Refining a minibinder against elongation factor P

The starting design was a 65-residue minibinder that laid its strands against a largely strand-built surface of elongation factor P, a translation factor from Enterobacterales.

Target sequence: MINYSSNNFKIGMKFIFLNEPYFIESSDFVKPGKGQAFVRIKMRNLINEKLIDKTFKSTDSLNTADIVENDLLYLYTEKDNFYYFMYKKSFEQIMISKFIIKDKYKWLVPNQTYNIVFWNESPIFINLPNFIKLTVINTNMNVKSETINSVNKQAILSNGEIIKVPSFIKVGDKIKIDIRYKSYISRIKNK

Starting design: EIRIRAEIINAFEFDGKLIIILRAFMRNKDDKYEVLLVIIFRKEGGKYKIFKLRPPRIRRLRRKQ

Co-folded model of the target and the binder:
């Protein structure tokens, strides 16, 4: 734990504020002609992602937050509430609760890698990859209309999500999805 | 007297290793247990051999008739 004065705050630093870890997104140092210098900070809570604006006097200080990120392998879920991940080198398992995973559970696929954010050695957040591979389990049946030559259709994926795909996509196809926009990227060719 | 049944929850390959996740149900007289076990195999000479066996997670199940 290291203490920094506000005039040394930089983008990317992580500090404890109000007993929670924050990430500095912007820092604007102001030295008026008279009066004490101050720093305008935009910082984001690493647990809930909320952005706040805060002004610090140049003499104010914060302690650094102990934040570590690790890539772990997702294994399985128990009771729809407990999500188990494994360290890739030690093969030790950790549990991450649904309180942390939230609605991201829909994008958890066994044997896929996920970035886990730890604060003081406890998991607090999961970062989803931008892209993931899923299987089409159903698609709508309107493919014979006059719009078939340029029209997308709906598909239900193995995780239950519904997205638009090109009309040539069939049940059983594996496809690459952009999780951020829930959009089709490409079909995965089987080897 | 102990009775055991096991099922594979998941099996996949990672980094040249085969990872198998088992759920086993163990029963003696009035006690039932659920055991979750992760077994890591490594391929040696064309055969998979146990590389790591992590401590099982053991949970006592409530008896129900």

Let's look at how it sat. The binder's F12 and F14 lay against target L73, its I21 and L36 met target Y76, and its K17, I40, F51, K52 and R54 gathered around target F91. All structures and outcomes here were computed, and none was measured. Each step mutated the best design so far, which we'll call the parent.

1. We began with I21V, in the binder's second strand, where isoleucine touched target L75 and Y76. In silico, predicted affinity improved, and the variant became the parent. Valine kept only the Y76 contact, so a smaller branched side chain may have fitted more comfortably.

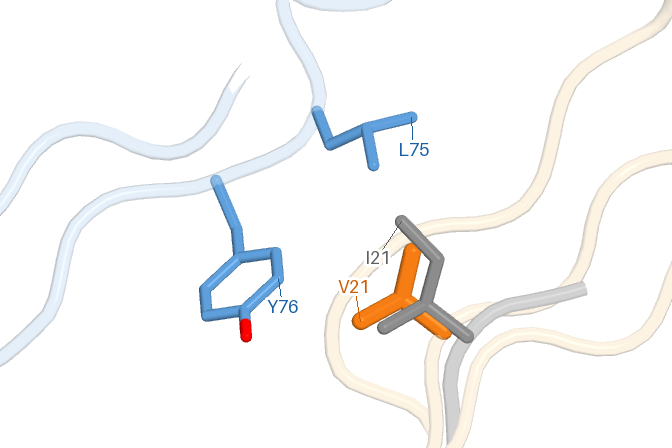
I21V near target L75 and Y76, with the old side chain gray, the new one orange and target residues blue. Dashes in these pictures mark polar contacts in a single prediction; the text counts only contacts that most of the models share.

2. Next came I9V, F12D, F14I and K17R. On the target, the old residues respectively grazed Y76, met P110 and N111, covered L73 and K88, and touched F91. With these mutations, affinity was predicted to fall sharply. No reliable pose emerged, and although losing two aromatic rings was a plausible cause, no single mutation could be blamed.

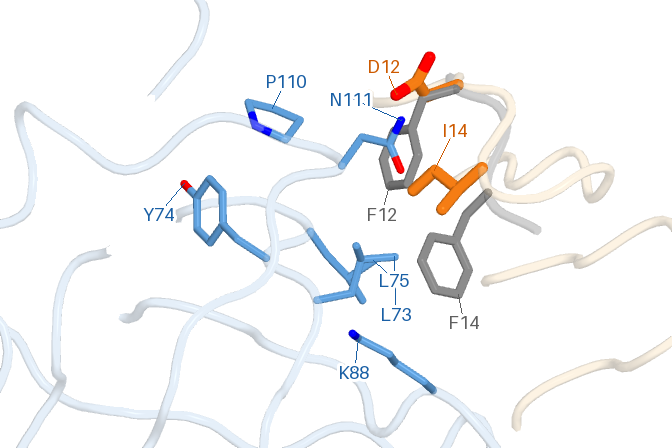
F12D and F14I overlaid on the parent's pose, near target L73, K88, P110 and N111.

3. F12Y added a hydroxyl to the first-strand ring resting against target P110 and N111. In simulations, the variant was predicted to bind far less favorably than the parent. Its placement was uncertain, but perhaps the site could not accommodate a polar tip.

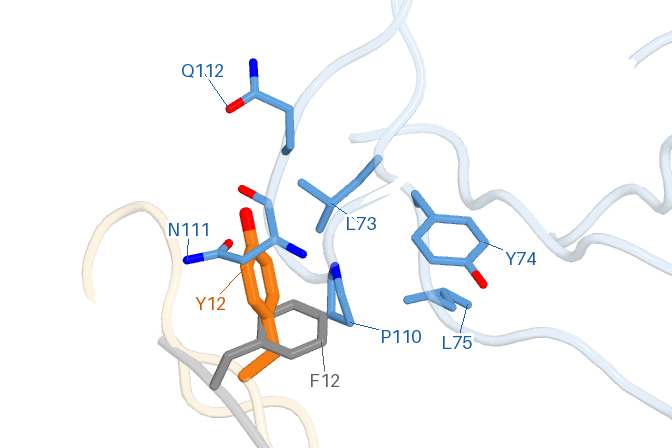
F12Y overlaid on the parent's pose, near target L73, L75, P110 and N111.

4. I9L and V21L changed residues beside target Y76, while K17M and I40M changed two touching target F91. This binder was predicted to stick far worse than the parent. Leucine may have crowded position 21, though with four mutations and no dependable pose, that remained a guess.

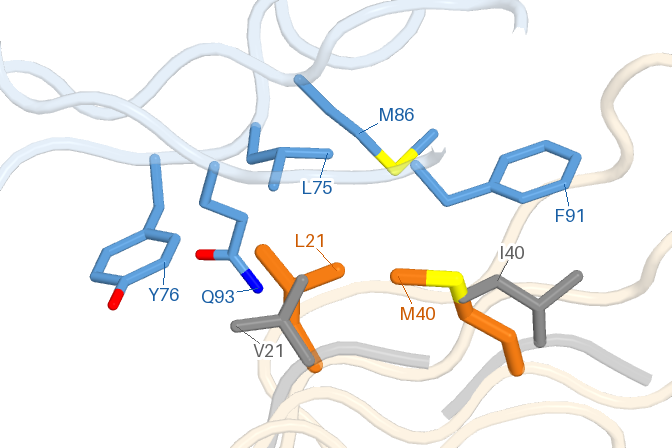
I40M and V21L near target L75, Y76, M86 and F91.

5. This step combined I9E, N10I, F14T and R57L. Binder N10 hydrogen-bonded to the target's L75 backbone and binder R57 to target Y84, while the other two bordered target Y76, L73 and K88. There was reason to expect much weaker binding. No convincing pose was found, possibly in part because isoleucine and leucine side chains cannot make those hydrogen bonds.

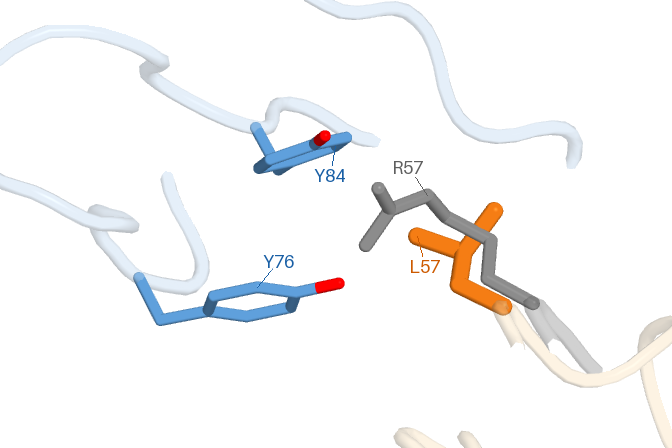
R57L near target Y76 and Y84.

6. Then came F14Y, K17L, R54S and K64N. The binder's F14 touched target L73 and K88, its K17 and R54 leaned on target F91, and its K64 had no lasting partner. Computed affinity was on par with the parent, which stayed. Tyrosine and leucine preserved the old contacts, perhaps explaining the tolerance, while serine merely brushed target Q93 and asparagine remained unengaged.

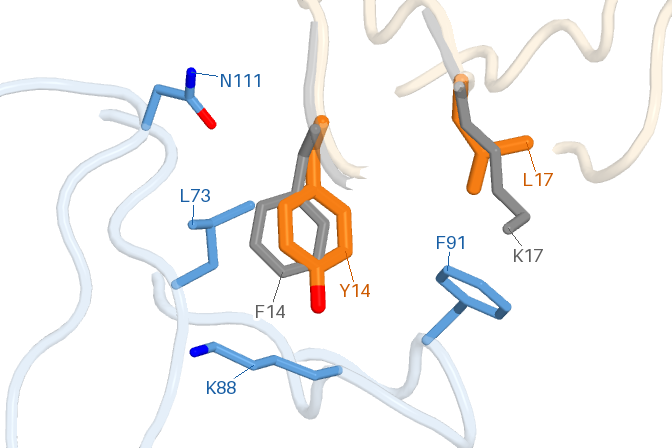
F14Y and K17L near target L73, K88 and F91.

7. I9V alone shortened a first-strand residue that grazed target Y76. Affinity was predicted to hold steady, and the mutation was not kept. Valine made the same glancing contact, suggesting that isoleucine's extra carbon contributed little.

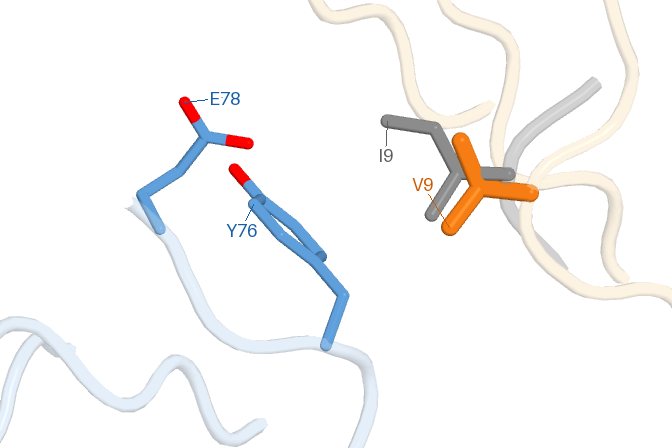
I9V near target Y76 and E78.

8. K17S and I40L altered contacts with target F91, R57M replaced the hydrogen-bond partner of target Y84, and R59Q removed a positive charge near target K79. In simulations, the variant was predicted to bind far less favorably. It had no trustworthy pose, but lost interactions may have outweighed any relief from charge repulsion.

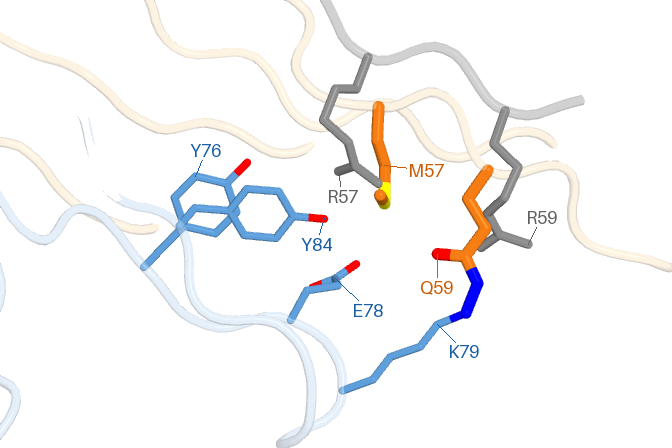
R57M and R59Q near target Y76, E78, K79 and Y84.

9. F14D put an acid in place of the ring against target L73 and K88. This binder was predicted to stick worse than the parent. Aspartate still touched L73 and formed a salt bridge with K88, but binder R23 and L36 lost their contacts with target E78. The new charge pair apparently could not make up for those contacts and the ring's broad surface.

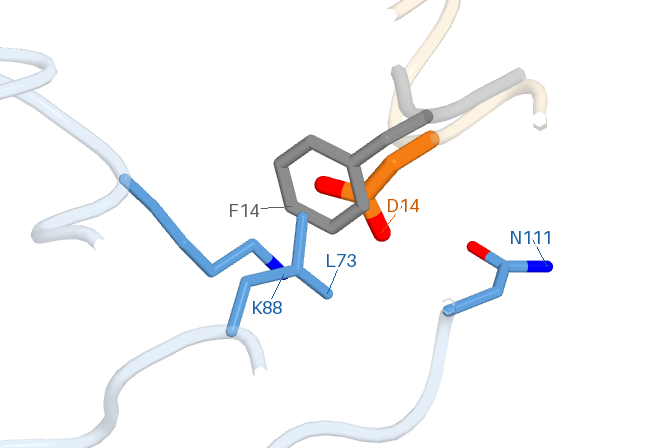
F14D near target L73 and K88.

10. F14W enlarged that same ring beside target L73 and K88. There was reason to expect stronger binding, and the mutation joined I21V in the parent. Tryptophan kept both contacts, probably covering the leucine and the lysine's hydrocarbon stem more fully. Elsewhere, binder I40 reached target M86, while binder L36 left target E78.

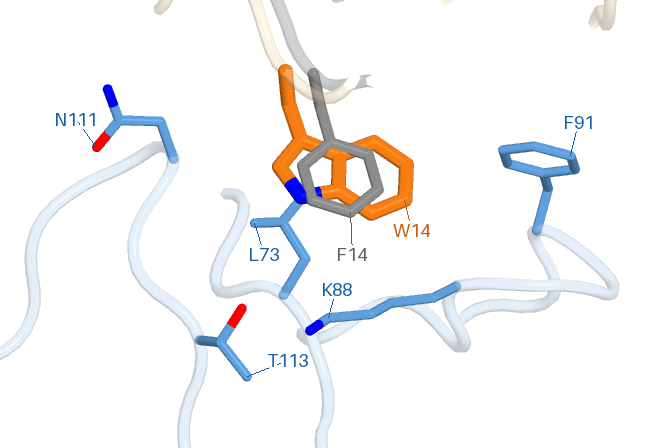
F14W near target L73, K88 and F91.

11. N10Q lengthened the first-strand amide that hydrogen-bonded to the target's L75 backbone and touched its P110. In silico, predicted affinity matched that of the parent, which was retained. Glutamine kept the P110 contact but lost the hydrogen bond, a loss perhaps offset by binder F12 reaching target L75.

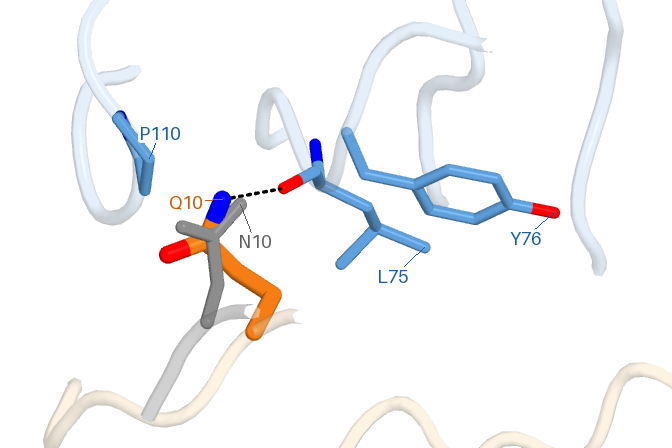
N10Q near target L75, Y76 and P110.

12. N10F replaced the same asparagine, beside target L75 and P110, with an aromatic ring. Affinity was predicted to drop steeply, and no credible pose remained. Since glutamine had lost the hydrogen bond harmlessly, the ring's bulk or lack of polarity was the likelier problem.

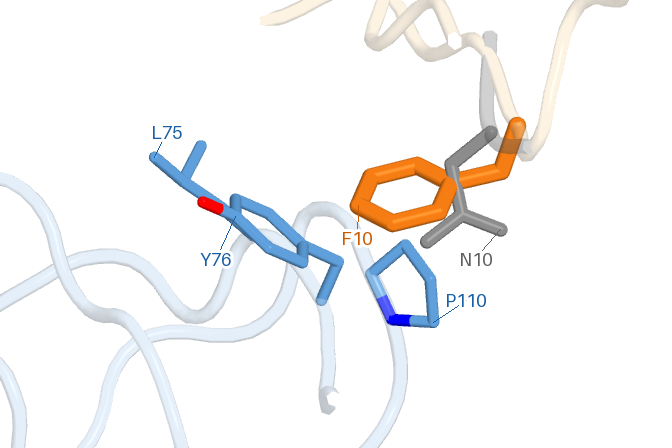
N10F overlaid on the parent's pose, near target L75, Y76 and P110.

13. N10Q returned with N28D, V38L and K52Q. The binder's N10 met target L75 and P110, its N28 had no stable contact, its V38 skimmed target L75 and Q93, and its K52 touched target F91. In simulations, the variant was predicted to bind more favorably, and all four mutations were carried forward. From the third strand, leucine now pressed against target L75, M86 and Q93. Both glutamines preserved their predecessors' contacts, including the hydrogen bond, and aspartate stayed unengaged. Binder I9 and F12 settled against target Y76 and L75 respectively, and binder E13 gained a backbone hydrogen bond to target N111, though binder I40 left target M86. Fuller packing at position 38 may have helped, but was never tested alone.

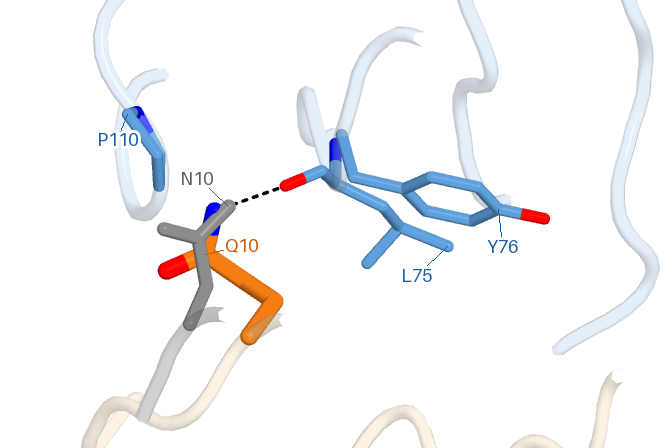
N10Q alongside target L75, Y76 and P110.

14. I9T introduced a hydroxyl where isoleucine now rested on target Y76. This binder was predicted to stick far worse than the parent. Threonine made no lasting contact, and binder W14 lost target M86, suggesting that a nonpolar residue here helped seat the first strand.

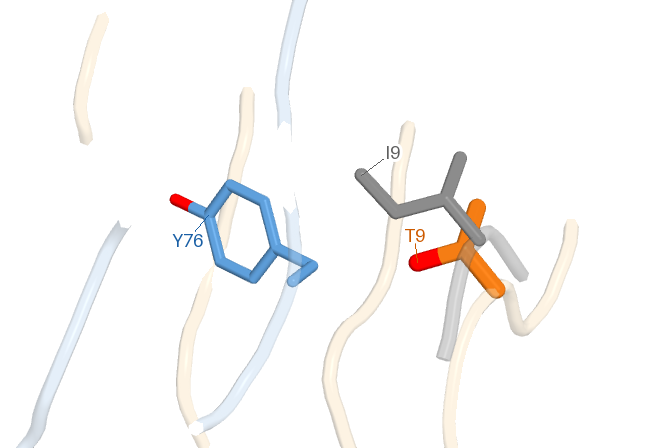
I9T near target Y76.

15. L38N came with R54H. The leucine touched target L75, M86 and Q93, while the loop arginine lay against target F91 and hydrogen-bonded to its backbone. There was reason to expect much weaker binding. Histidine preserved the F91 interactions, but asparagine traded the L75 and M86 contacts for hydrogen bonds to Q93 and the F91 backbone. The binder shifted, losing its contacts with target P110 and its backbone hydrogen bond to target N111. Lost nonpolar packing was a plausible cause, although neither mutation was isolated.

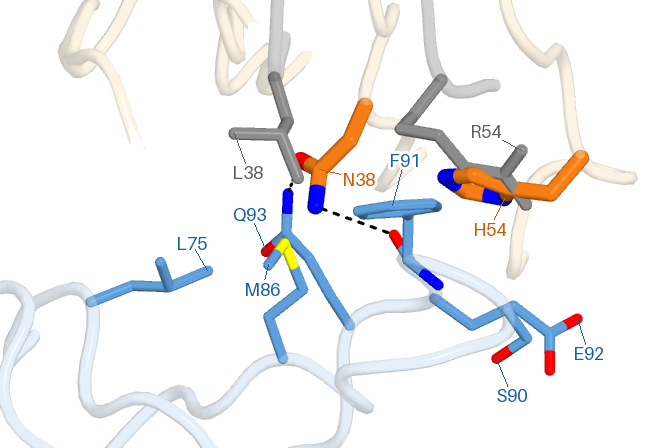
L38N and R54H near target L75, M86, F91, E92 and Q93.

16. I9V was paired with E13I. Binder I9 rested on target Y76, and binder E13 made the backbone hydrogen bond to target N111. In silico, predicted affinity improved over the parent, and both mutations were kept. Both interactions persisted, so the contacts did not explain the gain. I9V alone had been neutral, but in an earlier parent, leaving the credit uncertain.

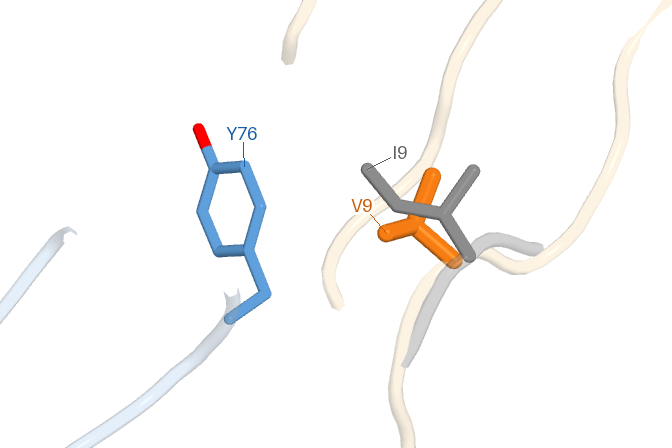
I9V near target Y76.

That variant was the best overall, carrying I9V, N10Q, E13I, F14W, I21V, N28D, V38L and K52Q. It had a confidently modelled interface and was predicted to bind far better than the starting design.

Final design: EIRIRAEIVQAFIWDGKLIIVLRAFMRDKDDKYEVLLLIIFRKEGGKYKIFQLRPPRIRRLRRKQ

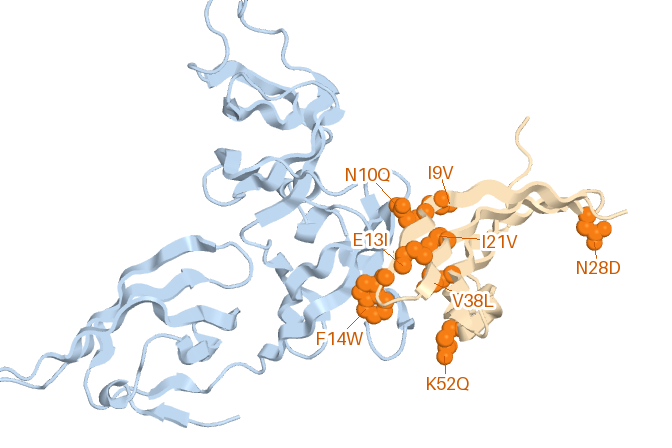
The final complex, with the target pale blue, the binder pale orange and side chains that differ from the start as orange spheres.

So what did this target want? Along the binder's first strand, the predictions favored valine or isoleucine at 9 against target Y76, an amide at 10 by the target's L75 backbone, phenylalanine at 12 against target P110 and N111, and tryptophan at 14 over target L73, M86 and K88. They also favored a compact valine at 21. In the best model, binder L38 covered target L75, M86 and Q93, several side chains surrounded target F91, and binder R57 engaged target Y76, E78 and Y84, though these were never tested singly. The predictions argued against threonine at 9, phenylalanine at 10, tyrosine at 12 and aspartate at 14, and more broadly against trading nonpolar packing for new polar bonds.